Client: My target is FhaA, a conserved mycobacterial protein with an FHA domain: MCPLALRARPSNDRLTPTKAVTGGYGSAGTSVTLQLDDGSGRTYQLREGSNIIGRGQDAQFRLPDTGVSRRHLEIRWDGQVALLADLNSTNGTTVNNAPVQEWQLADGDVIRLGHSEIIVRMH

My starting antibody Fv, numbered sequentially along each chain: VH: QVQLQESGAELVRPGASVKLSCKASGYTFTNSDINWVKQRPGQGLEWIGNISPYDGDTNYNQKFKDKATLTVDKSSNTAYIQLSSPTSEDSAVYYCTRDTITLDYWGQGTTLTVSA VL: DIQLTQSPALMSASPGEKVTMTCSASSSVYFMYWYQQKPRSSPKPWIYLTSKLASGVPARFSGSGSGTSYSLTISSMEAEDAATYYCQQARGTLRTFGGGTKLELK

Predicted structure:
Amino acid sequence: MCPLALRARPSNDRLTPTKAVTGGYGSAGTSVTLQLDDGSGRTYQLREGSNIIGRGQDAQFRLPDTGVSRRHLEIRWDGQVALLADLNSTNGTTVNNAPVQEWQLADGDVIRLGHSEIIVRMH
Amino acid sequence: QVQLQESGAELVRPGASVKLSCKASGYTFTNSDINWVKQRPGQGLEWIGNISPYDGDTNYNQKFKDKATLTVDKSSNTAYIQLSSPTSEDSAVYYCTRDTITLDYWGQGTTLTVSA
Amino acid sequence: DIQLTQSPALMSASPGEKVTMTCSASSSVYFMYWYQQKPRSSPKPWIYLTSKLASGVPARFSGSGSGTSYSLTISSMEAEDAATYYCQQARGTLRTFGGGTKLELK
Repeated sequence: MCPLALRARPSNDRLTPTKAVTGGYGSAGTSVTLQLDDGSGRTYQLREGSNIIGRGQDAQFRLPDTGVSRRHLEIRWDGQVALLADLNSTNGTTVNNAPVQEWQLADGDVIRLGHSEIIVRMH
Repeated sequence: QVQLQESGAELVRPGASVKLSCKASGYTFTNSDINWVKQRPGQGLEWIGNISPYDGDTNYNQKFKDKATLTVDKSSNTAYIQLSSPTSEDSAVYYCTRDTITLDYWGQGTTLTVSA
Repeated sequence: DIQLTQSPALMSASPGEKVTMTCSASSSVYFMYWYQQKPRSSPKPWIYLTSKLASGVPARFSGSGSGTSYSLTISSMEAEDAATYYCQQARGTLRTFGGGTKLELK
């Protein structure tokens, strides 16, 4: 586990975006889309607040993957920052091949959980 | 604009169960957890627990696990905290607050007084 | 449970002075969160993710730290900064507040 991953990887450091000066929360043009990379074309656009990814019926983005926990990870979105937290999943979560517990997401990040791969798209 | 409107001040006798409410507006209620926080007069903040309005999932501070019960009513966009068997130690202001990345919006607080 | 110890419990500063207060965690956390509270008011988010300022927070505030040791700094005290500041951790499913640092204008 890498508790300081955000500071060790300057290209992945979303804690210093220049847009923080212009507003405390989301502009109308900012959105985050999760793209499931399994050939299905499935996507999920983050809602402000909590977004649960997992195999269970209660997940906002449900993955039918037996290696994914019922509530596997949460992505919290406030319109400017997307924060991923592993919810003590059985098989863990990686971002860009690094195991994570909490991670500030950036455009192009690749999330892996179970046998599933999700590409983060921020625009 | 996001608002959390809490119920009015309560005066109860010891042992008389009480239920406080927190009505949310200005955002999609099911998208963010509601946290409850206790503050005794002249003292600090104590986290009681949280609840997801999406699926009712709860987490409690161990100190409050036998004292507080958190619920939601999705149809009215309202979160509740029920305090069982209140004592004078439960006299405090109770805040509800919305959790996105941080506890970003807070209700005005409900003062509970448990008369000895 | 992760316990947070804030130091000092009470401090004073004159206008223009640099202010630093600390928050120590009993176990490592990933981020620290800070709230400002004035008398008879609800707390306000102040600093989140250790170092990011909440909306409307003056640039004289900063946050830093890692692991078990975190701080809030005011580069130059202003009268309006007199308040109580609480740190908060959010590792896992539990949340914990520190005991608070009351900052008074000298």

Consultant: The structures and effects that follow are all model predictions, and none has been tested experimentally.

Client: Tell me if light Y33G compromises binding.

Consultant: Yes, binding is predicted to suffer. Light Tyr33, in CDR-L1, only grazes target Leu83, yet with glycine the complex has no reliable pose. So slight a contact hardly explains that; the ring may support the neighbouring loops. The starting design remains the running best.

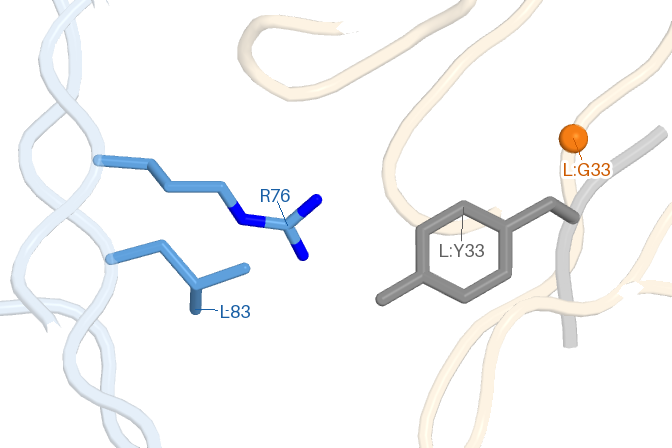
Light Y33G beside target Arg76 and Leu83, with the old side chain gray, the new one orange and target residues blue. Here and below, any dashes link polar atoms that lie close in one sampled model; a bond that most other predictions lack is treated as absent in the text.

Client: I'm thinking about heavy I101A. Worth it?

Consultant: Probably not; binding is predicted to fall. Heavy Ile101, in CDR-H3, rests against target Arg76 and Asp78, and with alanine no convincing pose emerges. Even charged residues offer carbon surface for packing, and a methyl group is probably too short to reach it. We keep isoleucine.

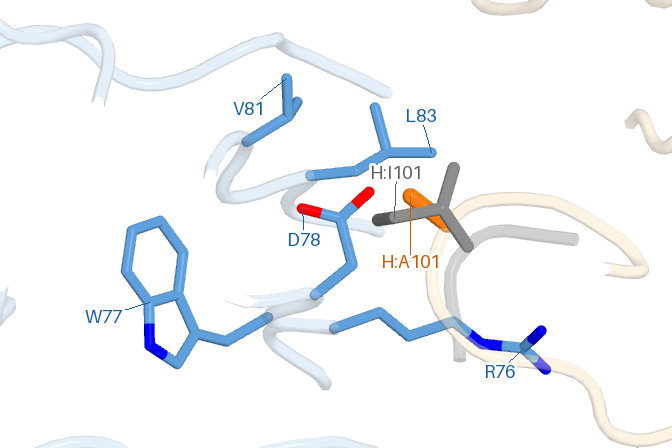
Heavy I101A with target Arg76, Trp77, Asp78, Val81 and Leu83.

Client: Is binding diminished in the heavy I101L + heavy T102P + light F31H variant?

Consultant: Yes, it is predicted to be diminished. Originally heavy Ile101 meets target Arg76 and Asp78, heavy Thr102 has no consistent contact, and light Phe31 lies against target Leu83 and Glu102. The variant cannot be placed with confidence. Proline could strain CDR-H3, and histidine is more polar than phenylalanine, but no single replacement can be blamed. None is kept.

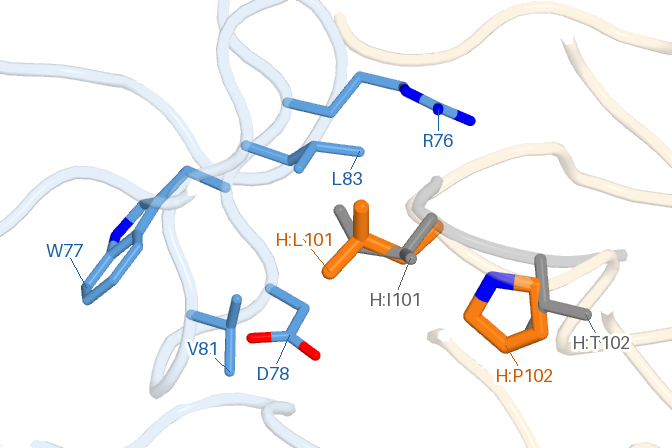
Heavy I101L + T102P with target Arg76, Trp77, Asp78, Val81 and Leu83.

Client: Does the heavy D99E variant hold on to the target more tightly?

Consultant: Seemingly yes, according to the prediction. Heavy Asp99, in CDR-H3, forms a salt bridge with target Arg76, and glutamate preserves it. Its extra methylene may let the loop settle more comfortably: heavy Ile101 now reaches target Leu83 and light Lys52 meets target Val81, although heavy Asp55 stops packing against target Asp58. This becomes the running best.

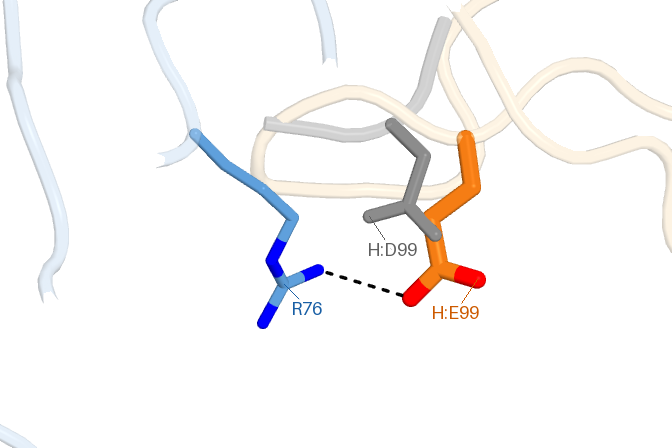
Heavy D99E with target Arg76.

Client: For the heavy T100W variant, indicate the direction of any change in binding.

Consultant: No directional change is predicted. Tryptophan keeps this CDR-H3 position's backbone hydrogen bond to target Arg76 and adds packing against target Glu48, Gly49 and Asp78. The pose shifts, bringing further contacts with target Asp58, Arg71 and Leu87, but heavy Arg98 loses its salt bridge to target Glu48. Gains and losses may cancel, so threonine stays.

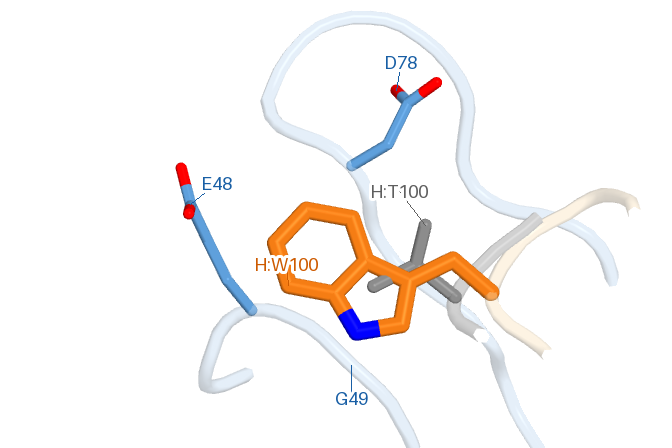
Heavy T100W with target Glu48, Gly49 and Asp78.

Client: Tell me if heavy D55G + heavy I101L + light A90G compromises binding.

Consultant: No, predicted binding is intact, though no better. Heavy Gly55, in CDR-H2, gives up aspartate's salt bridge to target Arg71, and the heavy Arg98 bridge to target Glu48 also goes. Heavy Leu101 keeps isoleucine's contacts and adds target Val81, while light position 90 skims target Glu102 either way. Leucine thus seems tolerable, at least in this combination. The running best is unchanged.

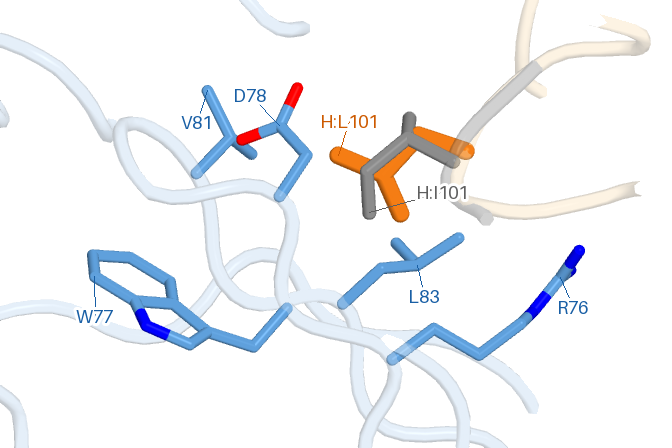
Heavy I101L with target Arg76, Trp77, Asp78, Val81 and Leu83.

Client: I'm considering light Y30K. Worth it?

Consultant: Probably, yes. A large gain in binding is predicted. Light Tyr30, in CDR-L1, leans on target Gln101 and Glu102; lysine stays against Glu102 and adds a backbone hydrogen bond to it. A flexible, positive side chain plausibly suits this acidic spot, though no salt bridge appears.

The pose also shifts: light Arg91 takes up target Gln101, and heavy Asp55 and Asp57 pack against target Asp58 and Arg71, respectively. Light Lys52 leaves target Val81, and the heavy Arg98 bridge to target Glu48 is lost. The benefit may lie partly in this overall fit. It is the new running best.

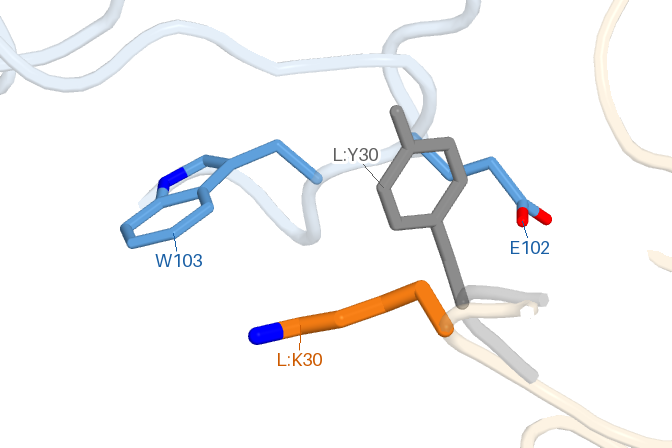
Light Y30K with target Glu102 and Trp103, the old binder laid onto the new pose.

Client: Is binding diminished in the light F31L variant?

Consultant: Yes, the prediction has it greatly diminished. Light Phe31, in CDR-L1, covers target Leu83 and Glu102, and leucine leaves no dependable pose. Being hydrophobic is apparently insufficient; the broad, flat ring seems to matter. That would also fit the earlier setback involving histidine, though other replacements accompanied it. Phenylalanine stays.

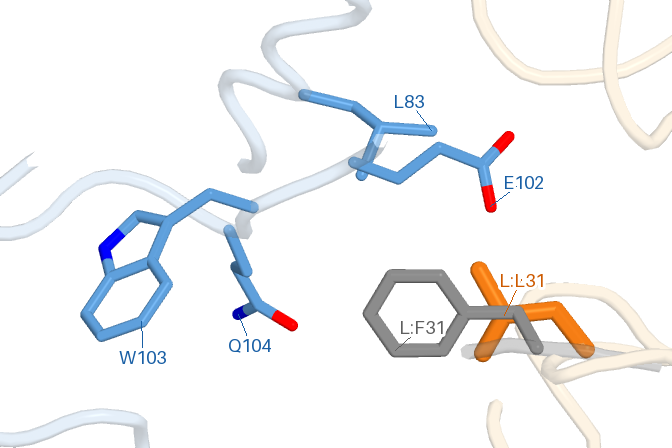
Light F31L with target Leu83, Glu102, Trp103 and Gln104.

Client: Does the heavy D57Y variant grip the target more tightly?

Consultant: Seemingly yes; a tighter hold is predicted. Heavy Asp57, in CDR-H2, both touches target Arg71 and forms a salt bridge with it. Tyrosine keeps only the packing, and heavy Tyr54 loses its packing and hydrogen bond with target Asp58. Those losses don't explain a gain, but an aromatic ring can lie favorably against arginine and costs less to remove from water than a carboxylate. This becomes the running best.

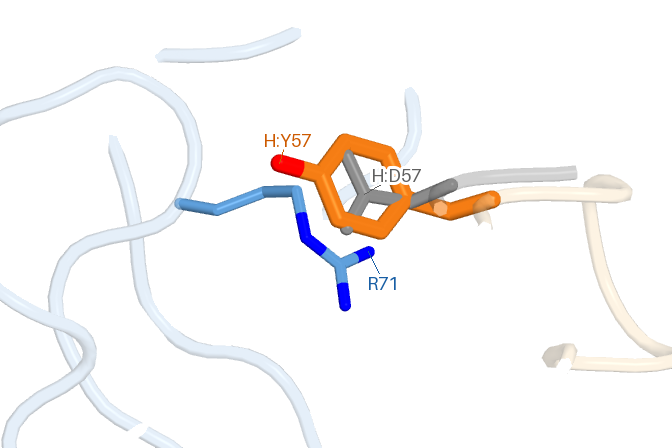
Heavy D57Y with target Arg71.

Client: For the light R95H variant, which way does binding move, if at all?

Consultant: Downward: predicted binding deteriorates. Light Arg95, in CDR-L3, sits near target Arg76, an apparent charge repulsion, while histidine makes no lasting contact. Hydrogen bonds appear from heavy Tyr54 to target Asp58 and from light Tyr33 to target Glu102. However, light Lys30 loses its backbone bond to Glu102, light Arg91 leaves that residue, and heavy Asn31 stops packing against target Arg47. Arginine may help organize the loops despite its charge, and we retain it.

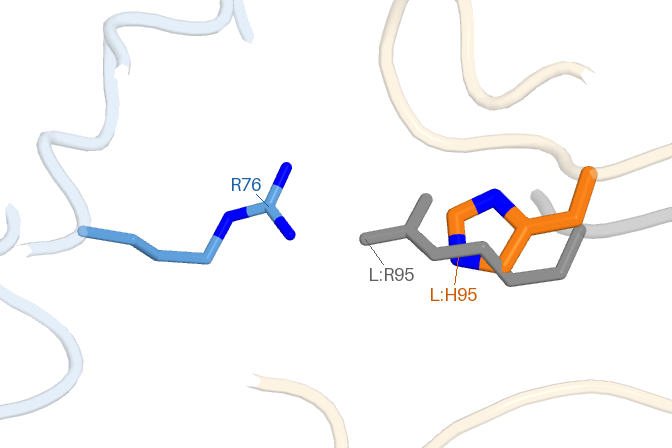
Light R95H with target Arg76.

Client: Tell me if light L49F compromises binding.

Consultant: Yes, severely, in the prediction. Light Leu49, in CDR-L2, nestles against target Val81 and Leu83. Phenylalanine touches the same residues, but the pose shifts. The contacts alone don't account for the drop; perhaps the larger, rigid ring fits only by displacing the binder. Leucine stays.

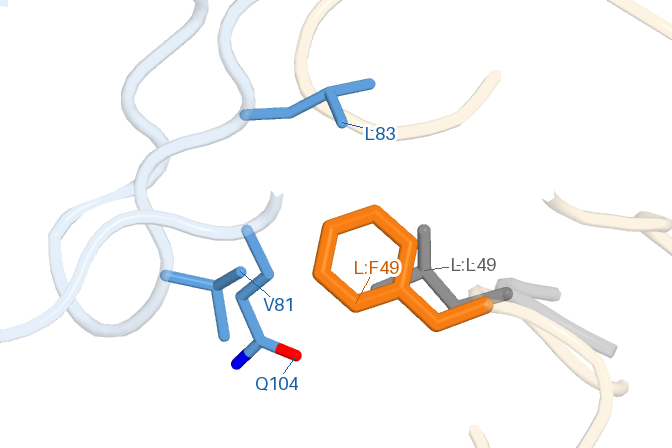
Light L49F with target Val81, Leu83 and Gln104.

Client: What about light G92A? Worth it?

Consultant: Not for binding; no change is expected. Glycine and alanine at this CDR-L3 position both just brush target Asp86, Leu87 and Asn88. The added methyl finds no real packing, and neighbouring light Thr93 loses its hydrogen bond to target Asn88. The running best stands.

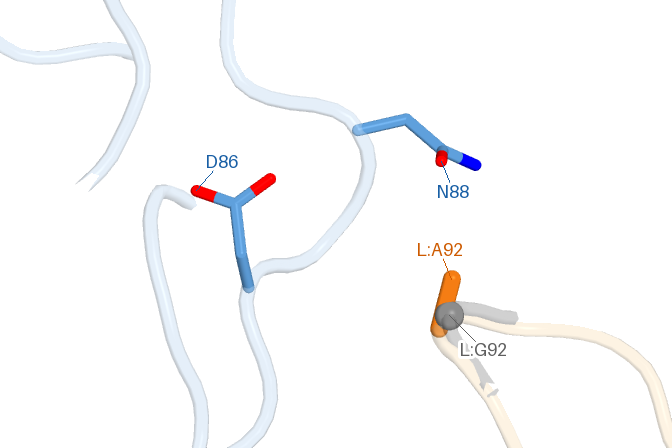
Light G92A with target Asp86 and Asn88.

Client: Is binding diminished in the heavy D33P + S52Y + T100R variant?

Consultant: No; it is predicted to be enhanced. Heavy Pro33, in CDR-H1, removes a negative charge near target Glu74 and makes only glancing contact. In CDR-H2, heavy Ser52 had no stable partner, whereas tyrosine lies against target Ser50 and Glu74 and hydrogen-bonds to the latter. Heavy Arg100 keeps the backbone bond to target Arg76, packs against target Glu48 and Gly49, and forms a salt bridge with Glu48.

Heavy Asn31 does lose its hydrogen bond to the target Glu48 backbone, and heavy Tyr54 leaves target Gln60. Better matching of this acidic surface is a plausible reason for the gain, but no replacement can be credited alone. All three enter the running best.

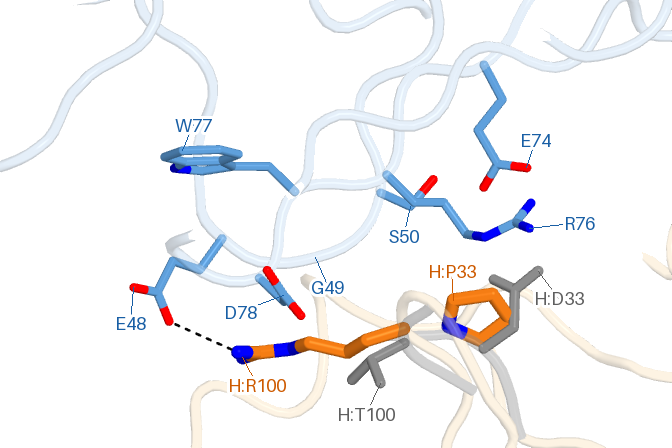
Heavy T100R + D33P with target Glu48, Gly49, Ser50, Glu74, Arg76, Trp77 and Asp78.

Client: Does the light V29Y variant hold on more tightly?

Consultant: Seemingly not; its predicted grip stays similar. Light Val29, in CDR-L1, scarcely reaches target Glu102, while tyrosine settles against target Gln101 and Glu102. But light Lys30 trades its packing and backbone bond with Glu102 for contact with target Trp103, and light Arg91 leaves Gln101. The ring appears to take over its neighbours' contacts, so valine stays.

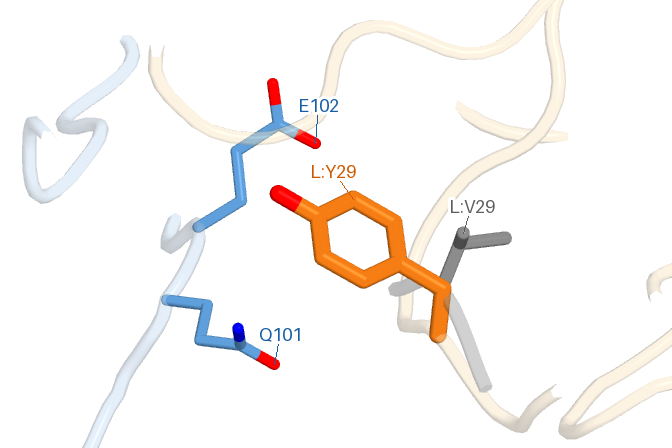
Light V29Y with target Gln101 and Glu102.

Client: Which design is best overall?

Consultant: The one with heavy D33P + S52Y + D57Y + D99E + T100R and light Y30K. It has a confidently modelled interface and is predicted to bind far better than the start.

Its sequence is: VH: QVQLQESGAELVRPGASVKLSCKASGYTFTNSPINWVKQRPGQGLEWIGNIYPYDGYTNYNQKFKDKATLTVDKSSNTAYIQLSSPTSEDSAVYYCTRERITLDYWGQGTTLTVSA VL: DIQLTQSPALMSASPGEKVTMTCSASSSVKFMYWYQQKPRSSPKPWIYLTSKLASGVPARFSGSGSGTSYSLTISSMEAEDAATYYCQQARGTLRTFGGGTKLELK

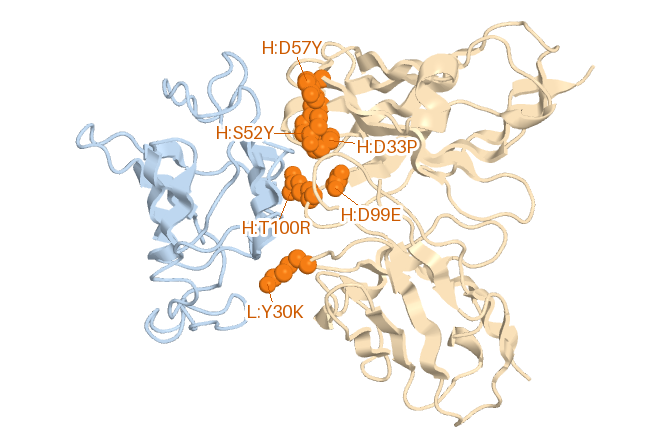
The whole final complex, with the target pale blue, the binder pale orange and side chains that differ from the start as orange spheres.

Client: What does this target want from a binder?

Consultant: The predictions favor closely fitted hydrophobic side chains around target Val81 and Leu83: phenylalanine at light 31, leucine at light 49, and isoleucine or possibly leucine at heavy 101. Around that patch, they favor glutamate at heavy 99 for target Arg76, lysine at light 30 beside target Glu102, and tyrosine at heavy 57 against target Arg71. Heavy Pro33, Tyr52 and Arg100 are favored as a set, facing target Glu74 and Glu48.

They argue against shrinking heavy Ile101, removing the ring from light Phe31 or Tyr33, enlarging light Leu49 to phenylalanine, or exchanging light Arg95 for histidine just to relieve a repulsion. Extra bulk offers no predicted benefit where it merely trades one contact for another.